Researcher: How does a small protein grip a surface that mixes an open strand edge, greasy side chains and positive charges? The target is a tRNA pseudouridine synthase from Chitinophagaceae, and the binder is a 79-residue minibinder.

Target: MHHRSYYFPYNLDIRVLRQTAAALKAHEDFETFCKRGHQSFTTICRVFHSEWSETDSGLEYKVAANRFLRGMVRGLVGTQLQVARGRYDVEEFENRISAKDCTLADFSVPGYGLYLEEIRYPEDEFVQD

Starting binder: EEFFIVTIRIPPQPDDEDDEDDDDGFTYIIEIDVSGNGKTISYTFTFPAENDEAFIEALDSIADIDDDLMDKIERRLNR

In silico complex, binder last:
């Protein structure tokens, strides 16, 4: 901890992020965050955990659900970040979820050279049977 | 009951002390762990971003990969 030097890349309000993340558990229909042309028969998802936290390794978002819709994680994170940077407030975030309108979660973003660097599987530390 | 955990990390960036080259921008690293059924699959994405807005906008391109990840993970972790 003594050598922790970190910079959150933006004017992100972590208290707002925690509020938006916590609000998800009260919702069950996430149609707003599904990309157009989704192929799921239902947009109902049960979210068991949703939390932003500050860790020694930076800013972390953790979300657990029984299923995720196509583009849902991206839409959830992107929309929460818009609230945290002050684009709109938490009430508007919840209103957008309740509207069940996938056009309210804009997924358009210019690409910057993204690279997949590593795929890791869980370590298996079996000593012996 | 099946469930999946997605963890997205934005590592801290170093302080702006070392300015040898006035190339603007940062290299952002996003780490994503997806866990289910006792297994974890991890991804690391590295991208340059000129400013805060460019970083937030670049997060969307990860969503397409994230969708593909969820399909792969569901097939792998449930079978």
């Amino acid at each position: 901890m003594h050598h922790r030097s970190y910079y959150f890349p933006y004017n992100l309000d972590i208290r707002v992020l925690r509020q938006t993340a916590a609000a998800l558990k009260a919702h069950e229909d996430f149609e707003t965050f599904c990309k157009r042309g989704h192929q799921s028969f239902t947009t109902i998802c049960r979210v068991f955990h949703s939390e932003w936290s500050e860790t020694d390794s930076g800013l972390e978002y953790k979300v657990a659900a029984n299923r995720f819709l196509r583009g849902m994680v991206r839409g959830l994170v992107g929309t929460q970040l818009q609230v945290a940077r002050g684009r709109y407030d938490v009430e508007e975030f919840e209103n957008r979820i309740s509207a069940k309108d996938c056009t309210l979660a804009d997924f358009s973003v210019p690409g910057y050279g993204l690279y997949l660097e590593e795929i890791r599987y869980p370590e298996d530390e079996f000593v012996q049977d | 009951e099946e469930f999946f955990i997605v963890t997205i990390r934005i590592p801290p960036q170093p302080d702006d002390e070392d300015d040898e080259d006035d190339d603007d921008g940062f290299t952002y690293i996003i780490e994503i762990d997806v866990s289910g059924n006792g297994k974890t699959i991890s991804y690391t994405f590295t991208f340059p971003a000129e400013n805060d807005e460019a970083f937030i906008e670049a997060l969307d391109s990860i969503a397409d990969i994230d969708d593909d990840l969820m399909d792969k993970i569901e097939r792998r972790l449930n079978r």

Modeller: In the starting model, the binder's first strand pairs with the target's backbone from Leu59 to Ala65, while its helix lies against the target's Arg74, Leu81 and Arg85. All structures and binding changes here are computed, not measured in the lab. Each design is built on the best so far, called the template, and compared with it.

Researcher: Do P11E, Y43E and P48K together bring about stronger binding than the starting design?

Modeller: Yes, much stronger binding is predicted. Glu11 rests against the target's Ser57, which Pro11 only grazed. Glu43 gives up the tyrosine's contact with the target's Ile119, and Lys48 makes no lasting contact. The binder also repositions, bringing its Ile10 against the target's Trp52 and its Pro12 against the target's Phe8. That new packing may explain the gain, but no single replacement can take the credit. This design becomes the template.

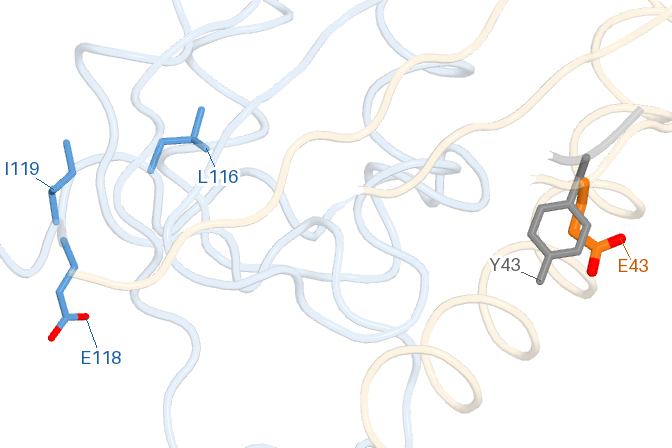
Y43E near the target's Leu116, Glu118 and Ile119, with the old side chain gray, the new one orange and target residues blue. The close-ups each come from a single predicted structure, whose polar contacts are dashed; the text counts only contacts that most of the models share.

Researcher: Does T44V cost us anything in binding?

Modeller: No cost; predicted binding holds. Thr44 has no persistent contact, and the similarly sized valine only brushes the target's Arg120, though the pose moves. The template stays.

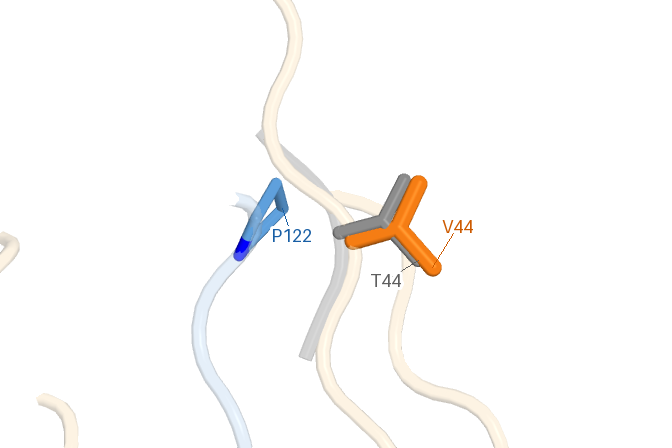
T44V near the target's Pro122, with the old binder laid onto the new pose.

Researcher: Say we engineered in D15E, A63K and M70Q. Gain, loss, or no real change?

Modeller: No real change is predicted. Glu15 loses a faint touch on the target's Arg4. Lys63 lies against the target's Arg74, as alanine did, and adds a hydrogen bond involving the backbone. Gln70 keeps the methionine's contact with the target's Phe68, hydrogen-bonds to its backbone and reaches the neighbouring Leu69. New hydrogen bonds may merely replace those made to water. None of these is kept.

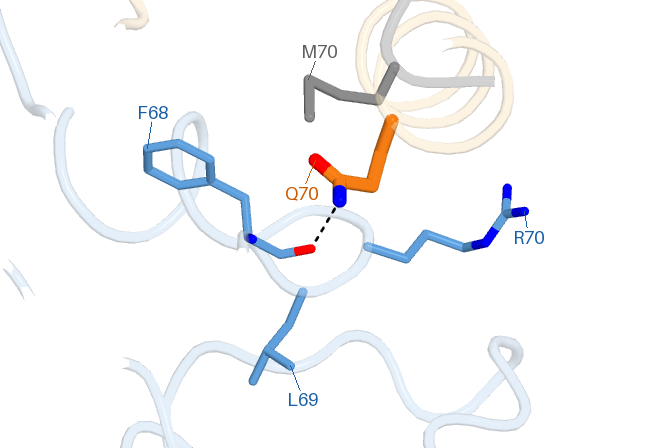
M70Q with the target's Phe68, Leu69 and Arg70.

Researcher: Is A63L an improvement or a regression over the template?

Modeller: A predicted improvement. Alanine at this helix position meets only the target's Arg74, whereas leucine also reaches its Val77. The binder shifts, and its Asp60 settles against that same arginine. A larger nonpolar side chain probably helps by covering the valine, which the lysine did not do. Leu63 joins the template.

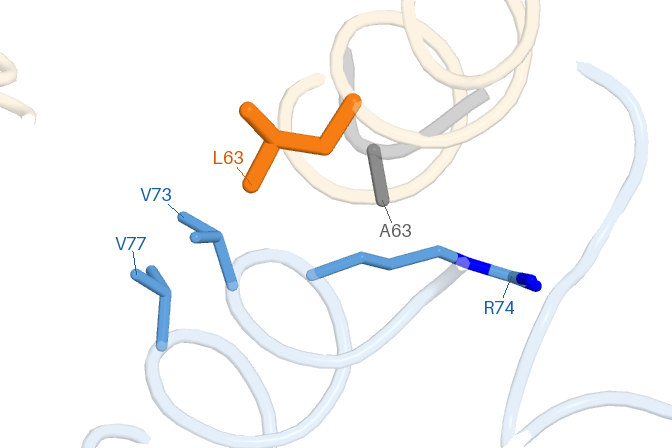
A63L with the target's Val73, Arg74 and Val77, the old binder laid onto the new pose.

Researcher: Judge I10Q: does binding drop?

Modeller: Yes, predicted binding drops sharply. Ile10, on the binder's first strand, nestles against the target's Phe8 and Trp52 and pairs its backbone with the target's Leu59. Glutamine loses both the packing and the pairing, and the binder shifts. A polar amide likely suits this aromatic patch poorly and loosens the end of the strand. Ile10 stays.

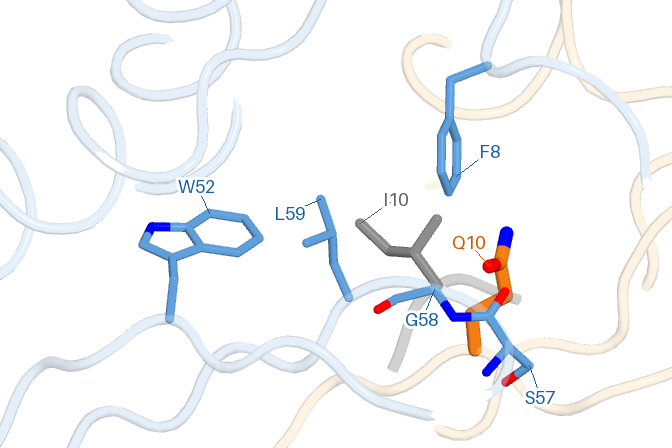
I10Q with the target's Phe8, Trp52, Ser57, Gly58 and Leu59.

Researcher: Explain briefly how D60G changes binding.

Modeller: It leaves predicted binding as is. The binder's Asp60 leans on the target's Arg74 and forms a salt bridge with it; glycine hardly reaches it. Exposed ion pairs compete with water, which may be why this one is dispensable. The template keeps Asp60.

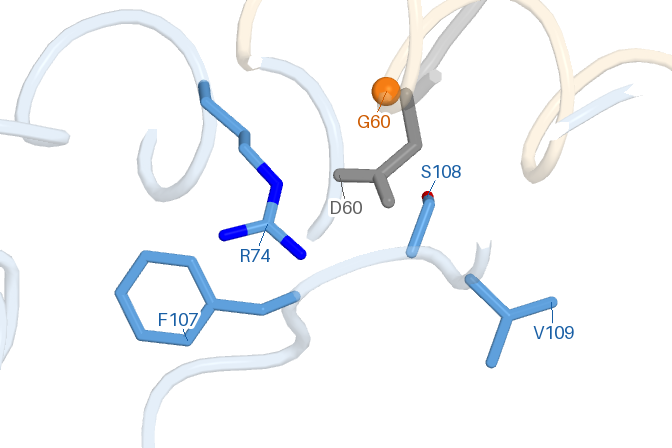
D60G with the target's Arg74, Phe107, Ser108 and Val109.

Researcher: Does E50K bring about stronger binding?

Modeller: No; modelled binding matches the template, which stands. Glu50, in a binder loop, only skims the target's Tyr10, and lysine finds no partner, so the reversed charge apparently has little to act on.

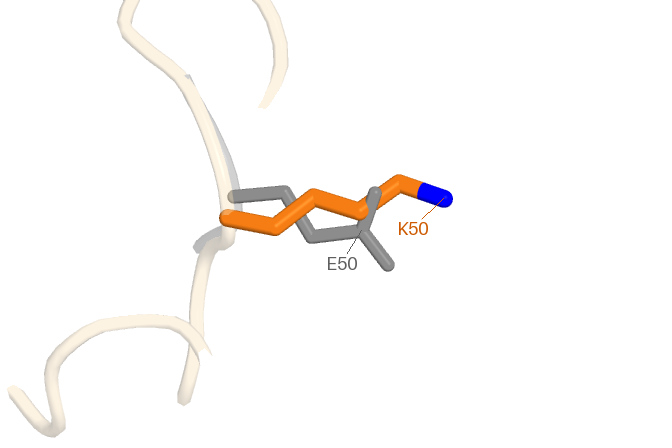
E50K with the old binder laid onto the new pose and no target residue close enough to draw.

Researcher: Does I5L cost us anything?

Modeller: No, binding is expected to hold. On the paired strand, Ile5 lies against the target's Lys62, while leucine favors its Ala64. One nonpolar contact seems to substitute for another, and Ile5 remains.

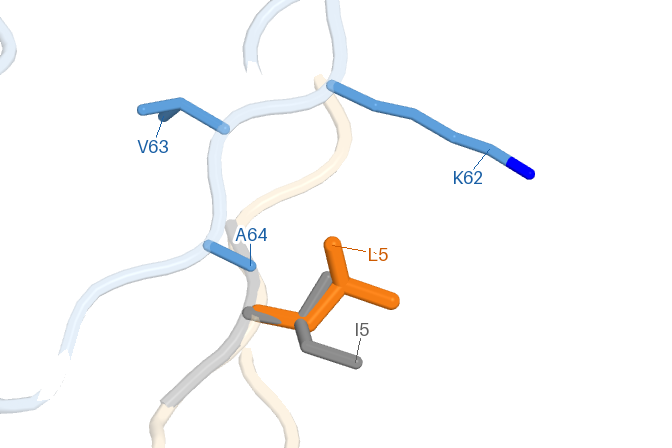
I5L with the target's Lys62, Val63 and Ala64.

Researcher: Say we introduced F3P, D52S and E53R. Gain, loss, or no real change?

Modeller: No real change in the prediction. Pro3 sits on the target's Phe48, as phenylalanine did. On the binder's helix, Ser52 still meets the target's Tyr10 but trades a salt bridge with its Arg85 for a hydrogen bond. Arg53 loses the glutamate's bridge to that arginine. These ion pairs look inessential, though the replacements could offset one another. The template is unchanged.

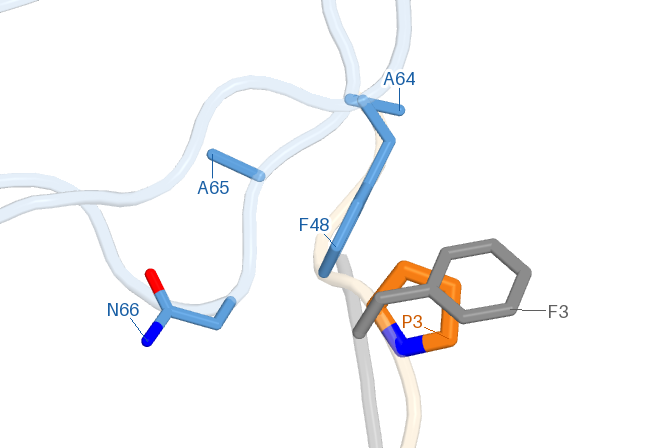
F3P with the target's Phe48, Ala64, Ala65 and Asn66.

Researcher: Is N51S an improvement or a regression?

Modeller: Neither; it is predicted to perform on par. The binder's loop loses a backbone hydrogen bond from Asn51 to the target's Tyr10, and its Tyr28 loses one to the same residue. New packing elsewhere, such as the binder's Ala58 on the target's Leu114, may compensate. Asn51 stays.

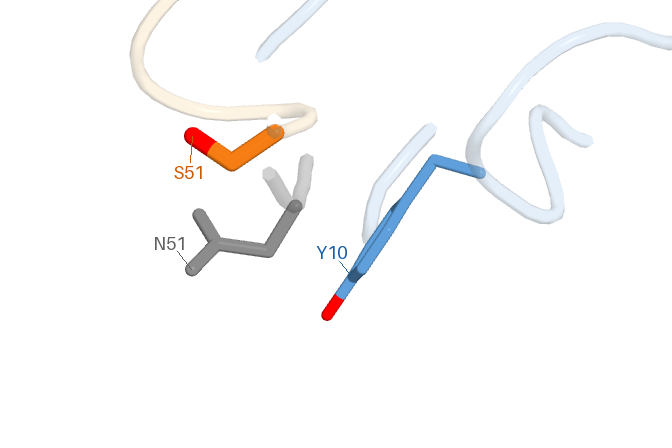
N51S beside the target's Tyr10.

Researcher: Judge P12E, L59I and K72E together: does binding drop?

Modeller: No, it holds steady in the model. Glu12 exchanges the proline's contact with the target's Phe8 for backbone pairing with its Ser57. The binder's Ile59 remains as marginal as leucine, and Glu72 as uninvolved as lysine. The binder's Ile10 comes off the target's Phe8 and Trp52, so that packing can be spared here, perhaps because the strand pairing extends. The template stays.

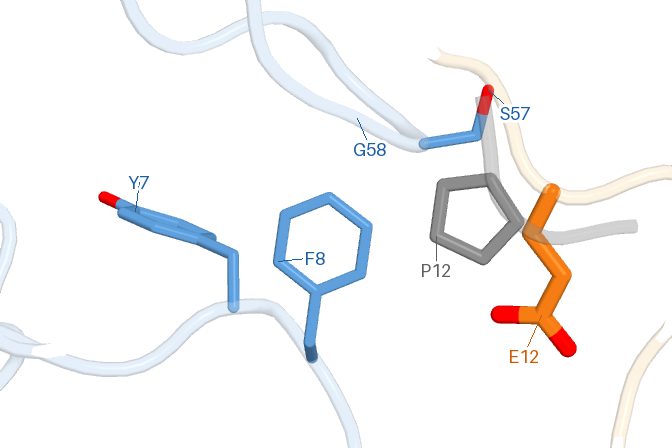
P12E with the target's Tyr7, Phe8, Ser57 and Gly58.

Researcher: How does E11K change binding?

Modeller: It leaves computed binding where it was. Lysine rests on the target's Ser57 just as glutamate does, suggesting that the sign of the charge matters little at this strand position. Glu11 is retained.

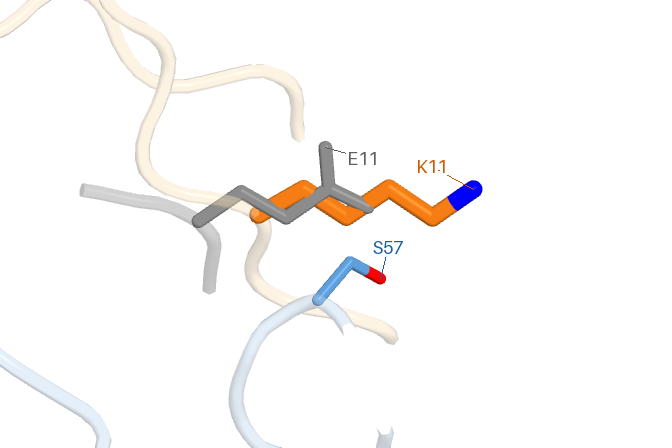
E11K beside the target's Ser57.

Researcher: Does D66V bring about stronger binding?

Modeller: Yes, stronger binding is predicted. Asp66, on the binder's helix, has no lasting contact, whereas valine sits against the target's Val73. The binder's Met70 also settles on the target's Phe68, while its Asp67 and Asp68 lose salt bridges to the target's Arg70. Covering a nonpolar side chain with another, instead of holding a charge beside it, plausibly outweighs those losses. Val66 enters the template.

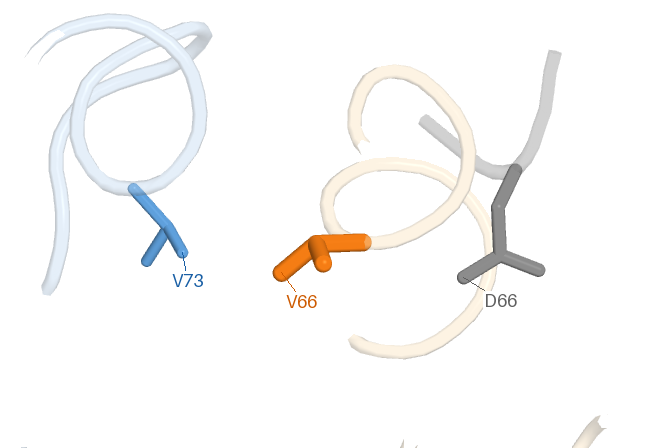
D66V beside the target's Val73, with the old binder laid onto the new pose.

Researcher: Does M70R cost us anything?

Modeller: No predicted cost. Arginine lies against the target's Phe68, as methionine does, although it brings a like charge near the target's Arg70. Long side chains of differing polarity seem able to supply this contact. Met70 stays.

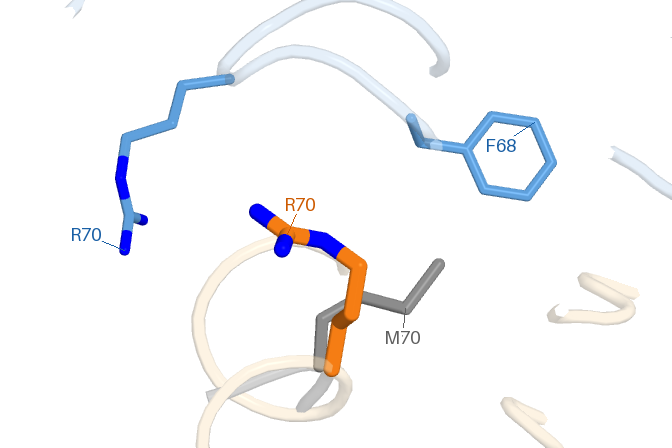
M70R with the target's Phe68 and Arg70.

Researcher: Say we engineered in S61R. Gain, loss, or no real change?

Modeller: No real change is expected. Neither serine nor arginine at this helix position holds a contact with the target, so the template stands.

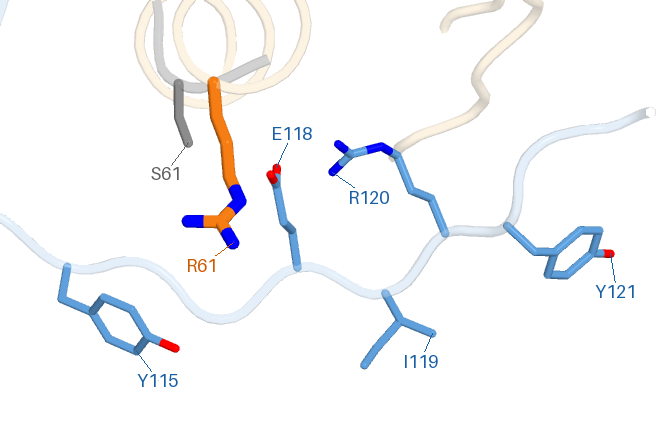
S61R with the target's Tyr115, Glu118, Ile119, Arg120 and Tyr121.

Researcher: Is the design with E43K, F45L and L63N an improvement or a regression?

Modeller: A predicted regression. Lys43 gains a contact with the target's Tyr121, and the binder's position 45 stays out of contact. Asn63 still meets the target's Arg74 and hydrogen-bonds to the backbone of its Gly71, but no longer covers its Val77. Losing that cover is a likely cause, given the earlier leucine result, although the other replacements may contribute. None is kept.

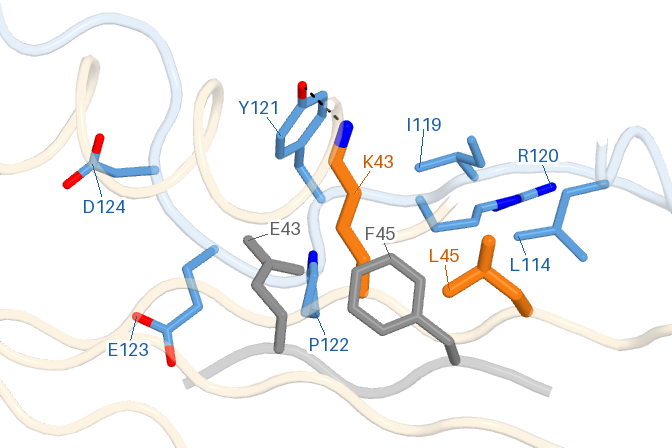
E43K and F45L with the target's Leu114, Ile119, Arg120, Tyr121, Pro122, Glu123 and Asp124.

Researcher: Which design comes out best overall?

Modeller: The one carrying P11E, Y43E, P48K, A63L and D66V. Its interface is modelled with confidence, and its predicted binding is far better than the start's.

Final binder: EEFFIVTIRIEPQPDDEDDEDDDDGFTYIIEIDVSGNGKTISETFTFKAENDEAFIEALDSILDIVDDLMDKIERRLNR

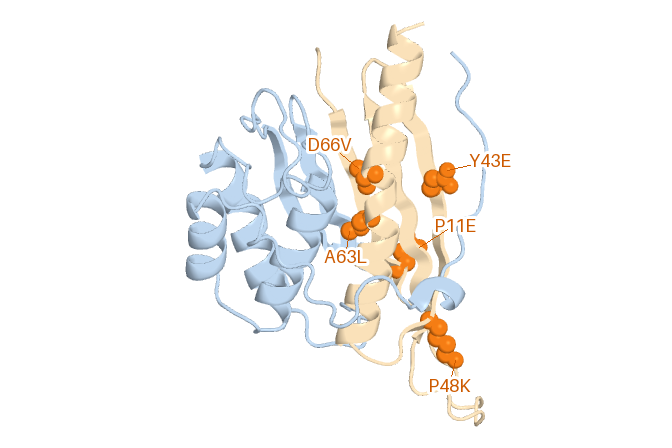
The whole final complex, with the target pale blue, the binder pale orange and side chains that differ from the start as orange spheres.

Researcher: What does this target want from a binder?

Modeller: The predictions favor a strand whose positions 4, 6, 8 and 10 pair with the target's backbone, with a nonpolar side chain such as isoleucine at 10, beside the target's Phe8 and Trp52. On the binder's helix, they favor leucine at 63 and valine at 66, covering the target's Val77 and Val73.

Charge appears to matter less. The binder's positions 11, 50, 61 and 70 accept a positive side chain, and several salt bridges to the target's arginines can go without a predicted penalty. The predictions argue against glutamine at 10, aspartate at 66 and, less certainly, trading Leu63 for a small polar residue, even one that adds a hydrogen bond.